# Shaping a minibinder against a MazF-like toxin

The target is a PemK-like, MazF-like toxin from a type II toxin-antitoxin system of Mucilaginibacter. The site combines a largely hydrophobic patch of strands with neighboring loops, and an 80-residue minibinder meets it mainly through helices 1 and 4.

Target sequence: MSFKEGHIVALNFEMPNDGSYLEHPAVIISCDEVYSKDKCYVCVMISGTEQTDRFSFKLDSTMYEKPHIGKKSQVRCHLILYVLEKYILDLQPFNKLTPQAMERLIAHINDATFDAA

Starting binder: DKELRDRLFRAAKVQFNFNGLEGVSDESIEKYVEAVMTAPEITLDLVREIVKDEDLTEEQIQVILQMAKDMKEGYVKATQ

Structure prediction before any mutation:
């Protein structure tokens, strides 16, 4: 089953310096055509760290489709990755951002990461 | 099989951490994955048994219950 825009998944990511793998949560931001074209997704990393900067998009409980009780998380809007389907660890997503949260996230990526504002 | 169990374990570790459950032992997460793969139904009683040695709130137990049901749904679809 493919994943869709807004889905939150666990990624197996190879670290460039030592070849180790690091598992991270991430939100899928790409449309279905990206998957149809190359069986991959464009994702943005989620972090549980507290420090924020201009690239932070803070997540709160209202932004999730399913309940979330963990510490506040942020999307690191500059940490945009293409990932092959095989690096997605989940057999189905474990949460999803609401359409309203996704609209705000995409706007923040545009404004912060690409200086469009 | 062993490869799929390992994959689900790694996914579960991310999911537990994401939901503020990083203190749950690897042993409990292994039991969680085993239940996803083998139990006919994920029930509240099963989840309480899986995490019986953990210091968890009722809210946290309900989150684990829903996480396990979701992972089982994906597992059943992937293996039918």
């Amino acid at each position: 089953m493919s994943f869709k825009e807004g889905h939150i998944v666990a990624l197996n990511f190879e670290m460039p310096n030592d070849g180790s793998y690091l598992e991270h949560p991430a939100v899928i931001i790409s449309c279905d055509e990206v998957y149809s074209k190359d069986k991959c997704y464009v994702c943005v990393m989620i972090s549980g760290t507290e420090q924020t900067d201009r690239f932070s998009f803070k997540l709160d409980s209202t932004m999730y489709e399913k309940p979330h009780i963990g510490k506040k998380s942020q999307v690191r809007c500059h940490l945009i990755l293409y990932v092959l389907e095989k690096y997605i660890l989940d057999l189905q997503p474990f949460n999803k951002l609401t359409p309203q949260a996704m609209e705000r996230l995409i706007a923040h990526i545009n404004d912060a990461t690409f200086d469009a504002a | 099989d062993k490869e799929l169990r390992d994959r689900l374990f790694r996914a579960a570790k991310v999911q537990f951490n994401f939901n503020g459950l990083e203190g749950v032992s690897d042993e409990s997460i292994e039991k969680y994955v085993e239940a996803v793969m083998t139990a006919p139904e994920i029930t509240l009683d099963l989840v309480r048994e899986i995490v019986k040695d953990e210091d968890l709130t009722e809210e946290q137990i309900q989150v684990i219950l829903q996480m396990a049901k979701d992972m089982k749904e994906g597992y059943v679809k992937a293996t039918q």

All structures and binding effects described here come from a predictive model, with nothing measured at the bench. Each mutant is made from the baseline, meaning the best design so far, and its substitutions are carried forward only if it improves on that design. Residues belong to the binder unless marked as the target's.

## Helix 1 and its neighbors

The Q15L, F18G, G20Q mutant is predicted to be a far worse binder than the baseline. In helix 1, F18 nestles among target I8, P25, Y64, H68 and F94, whereas glycine keeps only a backbone hydrogen bond. L15 also gives up a hydrogen bond to target D90, while Q20, in the following loop, gains bonds to the target backbone at I69 and G70. The emptied hydrophobic pocket is a likely cost, though the three effects cannot be separated.

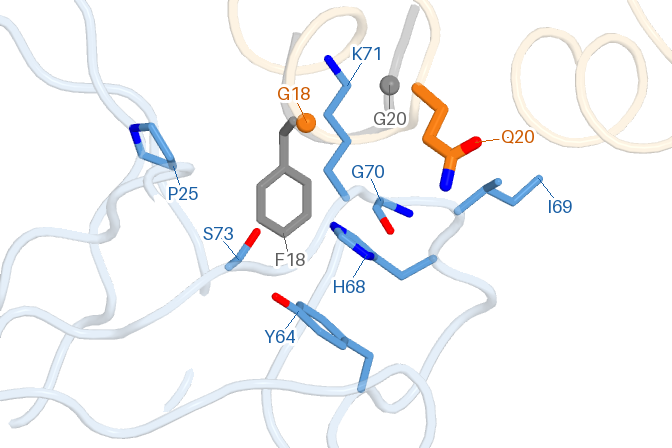
F18G and G20Q near target P25, Y64, H68, I69 and G70, with old side chains gray, new ones orange and target residues blue. Dashes in these pictures mark polar contacts in a single prediction; some don't hold up in repeat predictions, and the text doesn't count them.

By the model's reckoning, V14L with G74L makes a far weaker binder than the baseline. V14 sits against target A10, E23 and P25, and G74 in helix 4 just grazes target L91 and Q92. Leucine may be too bulky at either spot, but the model cannot place this mutant reliably, so there are no new contacts to read.

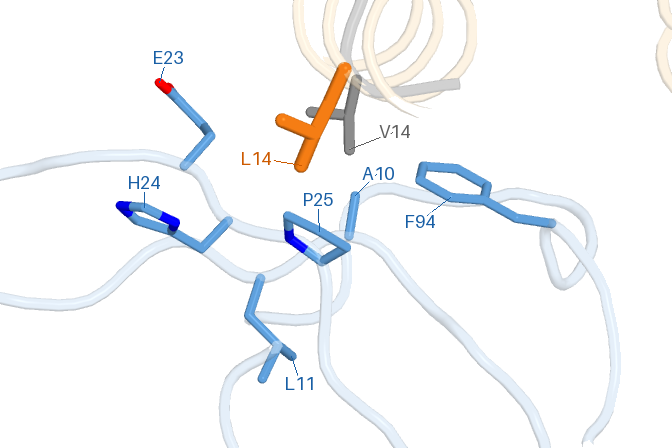
V14L beside target A10, E23, H24 and P25.

Judged against the baseline, N19E with A78Y improves predicted binding. At the end of helix 1, N19 only skims a target loop, whereas E19 hydrogen-bonds to target H68 and the backbone of target I69 and G70. A carboxylate is well suited to accepting such bonds. In helix 4, Y78 rests on target L91, as alanine did. Either substitution could be responsible, and both join the baseline.

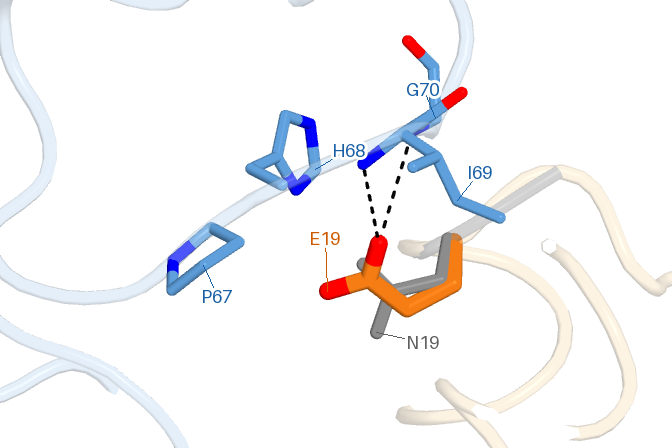
N19E beside target P67, H68, I69 and G70.

The A11G mutant is expected to bind about as well as the baseline. Removing this helix 1 methyl group loosens contact with target L89 and D90, and E19 loses some of its loop contacts too. The methyl apparently contributes little, but without a gain, alanine stays.

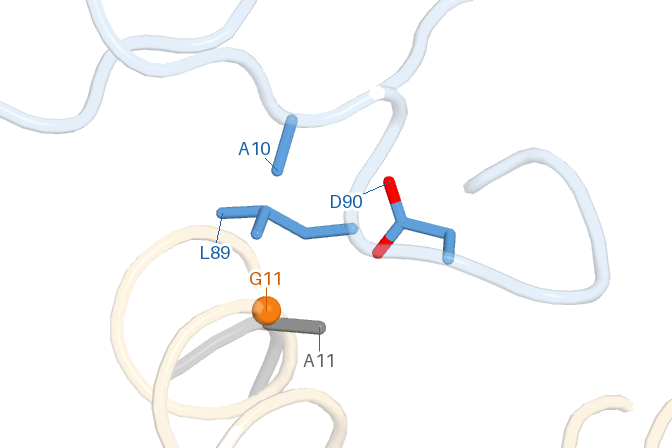
A11G near target A10, L89 and D90.

The model rates F18I with V63L a weaker binder than the baseline. I18 still touches target P25 and F94 but no longer reaches target I8, Y64 or H68. In helix 4, L63 keeps valine's contact with target I69. This suggests that the pocket needs the reach of phenylalanine's ring as well as its hydrophobicity, although L63 may share the blame.

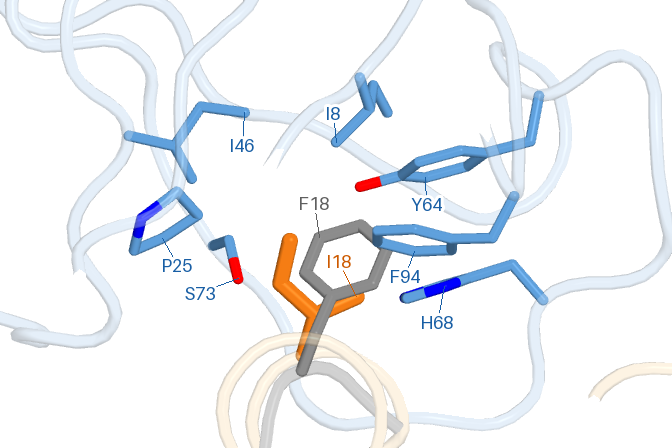
F18I among target I8, P25, Y64, H68 and F94.

Set against the baseline, R10M diminishes predicted binding. Methionine preserves this helix 1 position's packing against target E23 and L89, but it cannot form arginine's salt bridge to that glutamate. With only one residue changed, the lost charge pairing is the natural explanation.

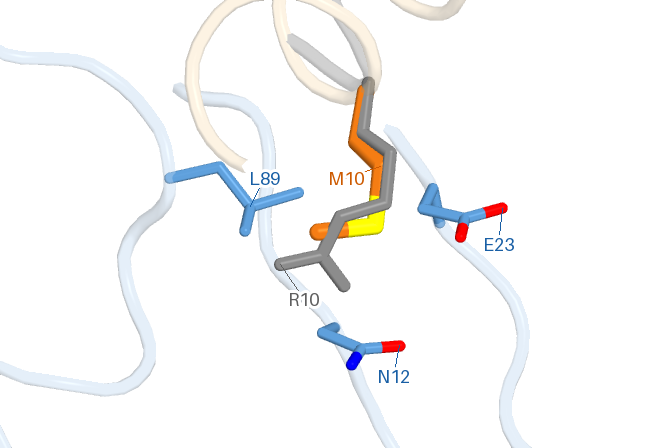
R10M beside target N12, E23 and L89.

The R7K, G20D mutant is computed to be about as good a binder as the baseline. Early in helix 1, R7 hydrogen-bonds to the target backbone at I88 and L89, and lysine shifts those bonds to target K86 and I88. In the loop, D20 adds a bond to the backbone of target K71. Lysine seems a workable donor for these carbonyls, but neither substitution is kept from this mutant.

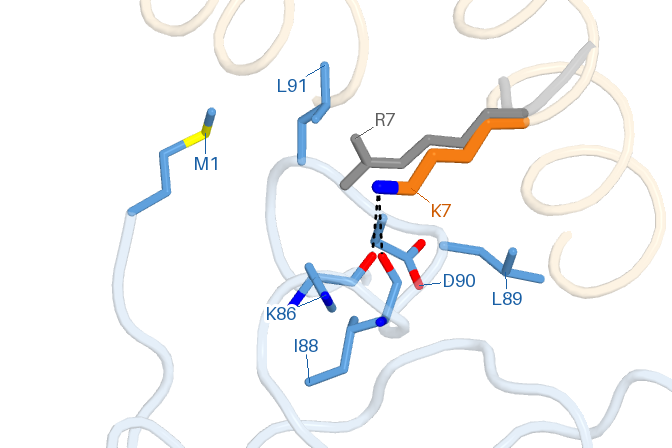
R7K beside target K86, I88 and L89.

## The flanking loops and the strand patch

By the model's estimate, R7Y, E19Q and E73P together give a far weaker binder than the baseline. Y7 still leans on target L89 but loses the bonds to the target backbone, while Q19 retains glutamate's hydrogen bonds. P73 loses a bond to target Q92 and puts a residue with no backbone NH into helix 4. Tyrosine and proline are the likelier culprits, though neither is tested alone.

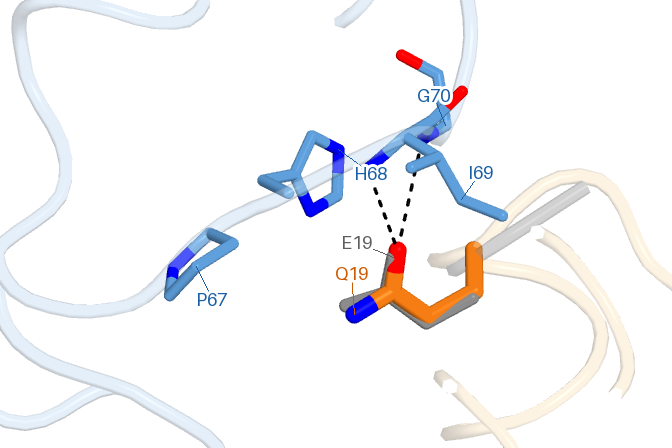
E19Q beside target P67, H68, I69 and G70.

Compared with the baseline, Y75D sharply reduces predicted binding. Both side chains at this helix 4 position merely brush target L91, so direct contacts do not explain the drop. Elsewhere, F18 loses touch with target F94, and E19 loses part of its hold on the target loop. Perhaps tyrosine supports the binder's own fold in a way that a small, charged residue cannot.

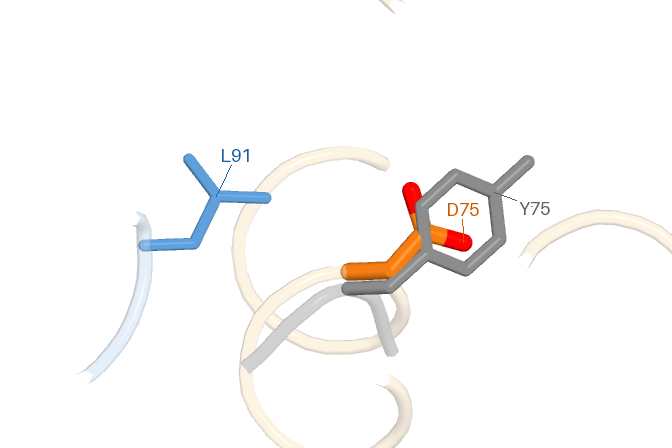
Y75D near target L91.

The Q15V, E30R mutant is predicted to roughly match the baseline. In this baseline, Q15 simply lies against target F94, a job valine can also do. Position 30, in helix 2, makes no lasting target contact with either charge.

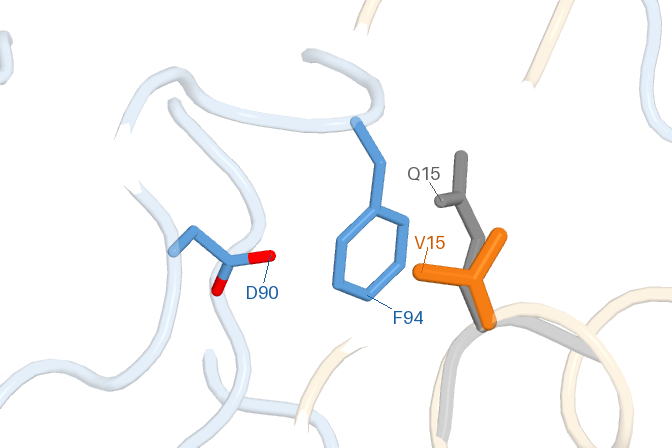
Q15V beside target D90 and F94.

As the model sees it, E19R with G20D binds about as well as the baseline. Arginine gives up glutamate's hydrogen bonds to the target loop. Meanwhile, D20 settles against target G70 and K71, and both N17 and the F18 backbone gain bonds to that lysine. The new contacts may offset the loss, suggesting more than one way to hold this loop.

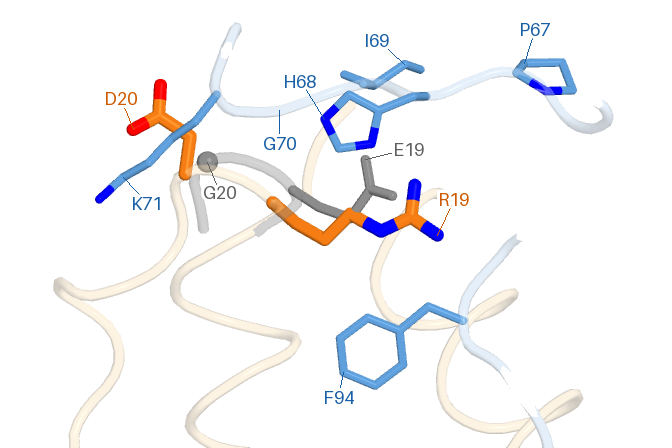
E19R and G20D along target H68, I69, G70 and K71.

Judged against the baseline, R10M with V14Y greatly diminishes predicted binding. The salt bridge to target E23 disappears again. Y14 keeps contact with target A10 but trades target E23, H24 and P25 for target L89 and F94. Since R10M alone costs less, tyrosine probably adds harm by fitting poorly in valine's place on the strands.

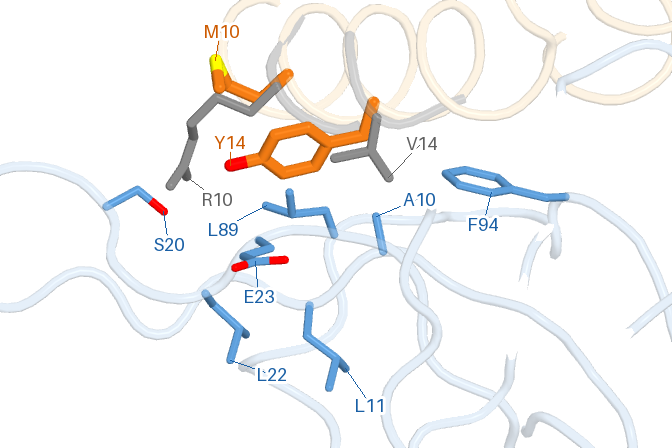
V14Y and R10M near target A10, E23, L89 and F94.

The R10L, E73M mutant is a worse predicted binder than the baseline. Leucine touches target E23 without pairing with its charge, and methionine in helix 4 loses the hydrogen bond to target Q92. Both replace a polar partner with a hydrophobic one, and the result is consistent with the cost of R10M.

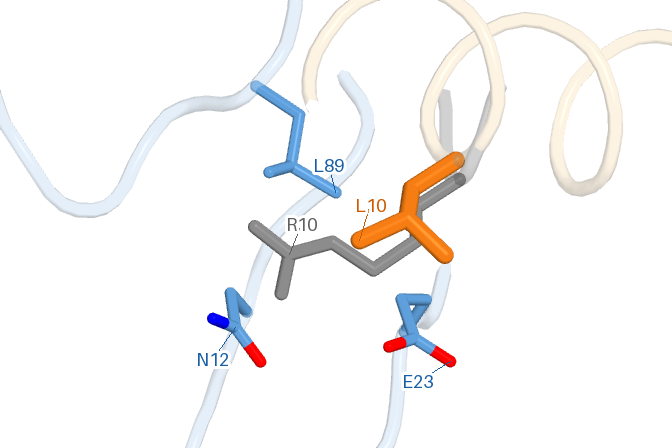
R10L beside target N12, E23 and L89.

By the model's reckoning, E19Q with E22K is about level with the baseline. Q19 loses the bond to target H68 but bonds to the target backbone at P67, I69 and G70, so a negative charge seems optional here. In the binder's loop, K22 forfeits a salt bridge to target K71, with no evident net penalty for the pair.

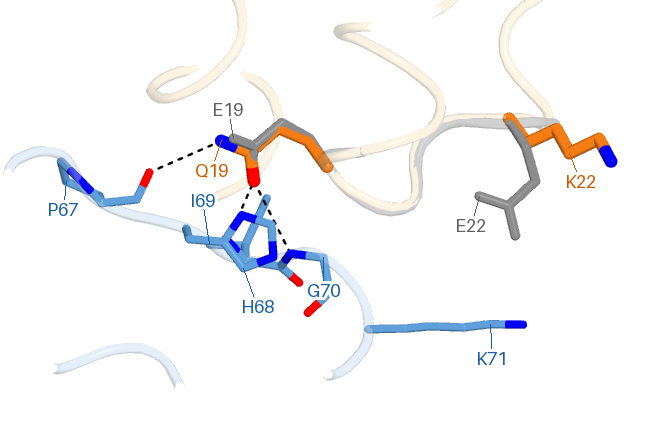
E19Q and E22K near target P67, H68, I69, G70 and K71.

## The edges around target L91 and I69

Relative to the baseline, Y78R weakens predicted binding. Both residues lie against target L91 near the end of helix 4, though A11 loses its contact with target D90 in the mutant. An aromatic face plausibly suits that leucine better than a flexible, charged side chain does.

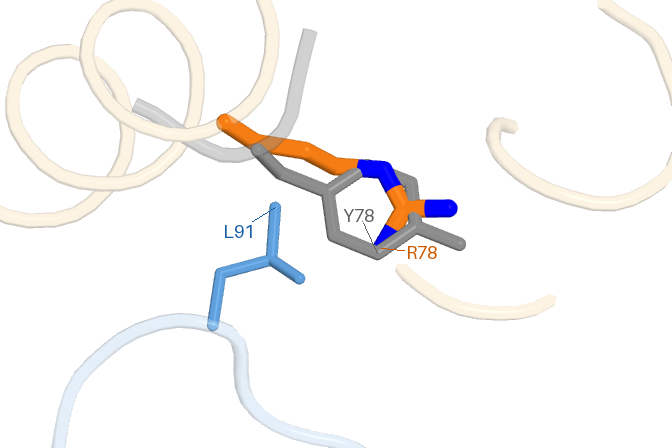
Y78R beside target L91.

The V63F mutant is predicted to be a better binder than the baseline. From helix 4, valine reaches only target I69, while phenylalanine spans target P67 as well. E59 slips off target I69, but R7 and D70 gain hydrogen bonds to target D90 and Q92, respectively. Broader coverage of the loop's nonpolar surface probably explains the gain, and F63 enters the baseline.

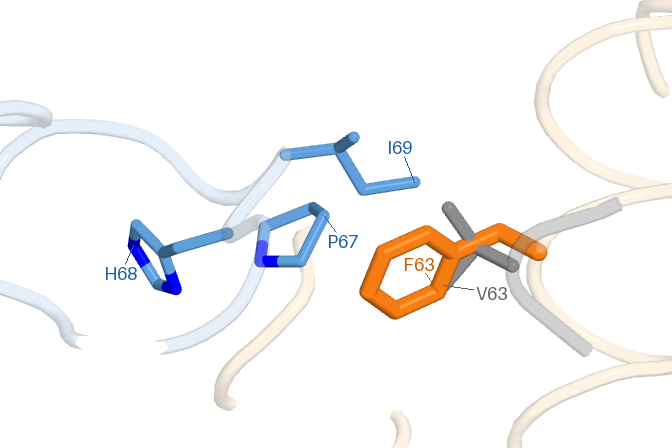
V63F beside target P67, H68 and I69.

The model rates the R7K, E34D, M37F mutant a stronger binder than the baseline. K7 again bonds to the target backbone at K86 and I88, replacing arginine's bonds to target I88, L89 and D90. Positions 34 and 37 in helix 2 have no persistent target contact before or after. Since R7K brought no gain alongside G20D, an effect on the binder's fold is possible, but the contacts leave the cause open. All three substitutions are carried forward.

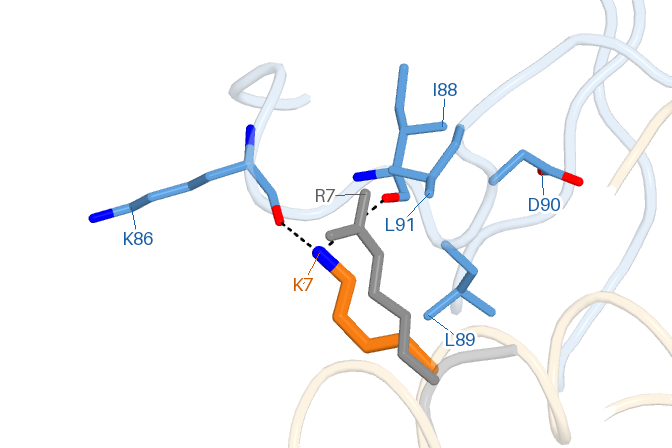
R7K along target K86, I88, L89 and D90.

Judged against the baseline, L4E, E59N and F63A together greatly reduce predicted binding. E4 largely loses leucine's contact with target L91 at the start of helix 1. A63 keeps target I69 but cannot reach target P67, and position 59 stays marginal either way. Thinning the hydrophobic contact at both edges is the likely cause, with each substitution's share unknown.

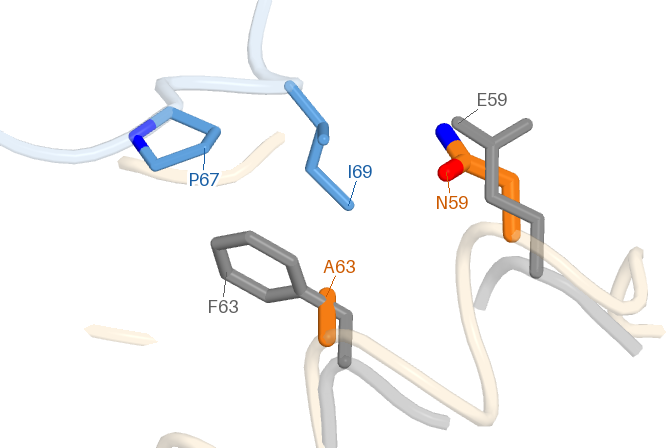
F63A and E59N near target P67 and I69.

## What the target wants from a binder

The best design carries R7K, N19E, E34D, M37F, V63F and A78Y. It is predicted to bind far better than the starting design, and its interface is modelled with confidence.

Final binder: DKELRDKLFRAAKVQFNFEGLEGVSDESIEKYVDAVFTAPEITLDLVREIVKDEDLTEEQIQFILQMAKDMKEGYVKYTQ

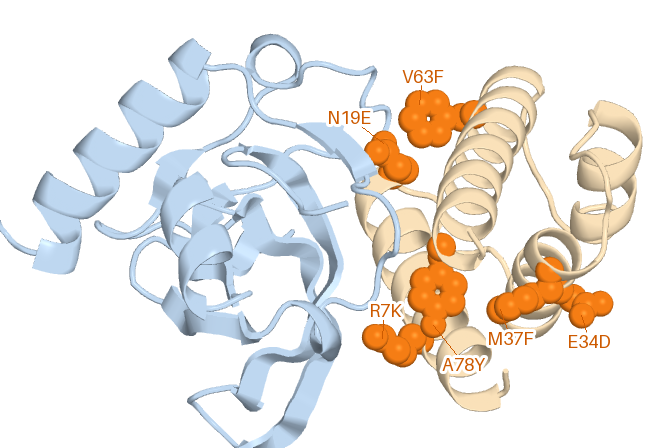
The final complex, with the target pale blue, the binder pale orange and side chains that differ from the start as orange spheres.

Along helix 1, the predictions favor an aromatic F18 in the pocket lined by target I8, P25, Y64 and H68, a compact V14 on the strands, and a positive R10 opposite target E23. They also favor a hydrogen-bond donor, lysine or arginine, at position 7 to engage the target backbone near I88. Glutamate or glutamine at position 19 can bond to the target loop around G70, although that position, like 11 and 15, shows some tolerance.

At the edges, the model prefers hydrophobic cover, with F63 across target P67 and I69, and L4, L8 and Y78 around target L91. Single substitutions argue against removing the charge at position 10, or replacing Y75 with aspartate or Y78 with arginine. Combined mutants add less certain warnings against shrinking position 18, enlarging position 14, and putting proline at 73 or bulk at 74 in helix 4.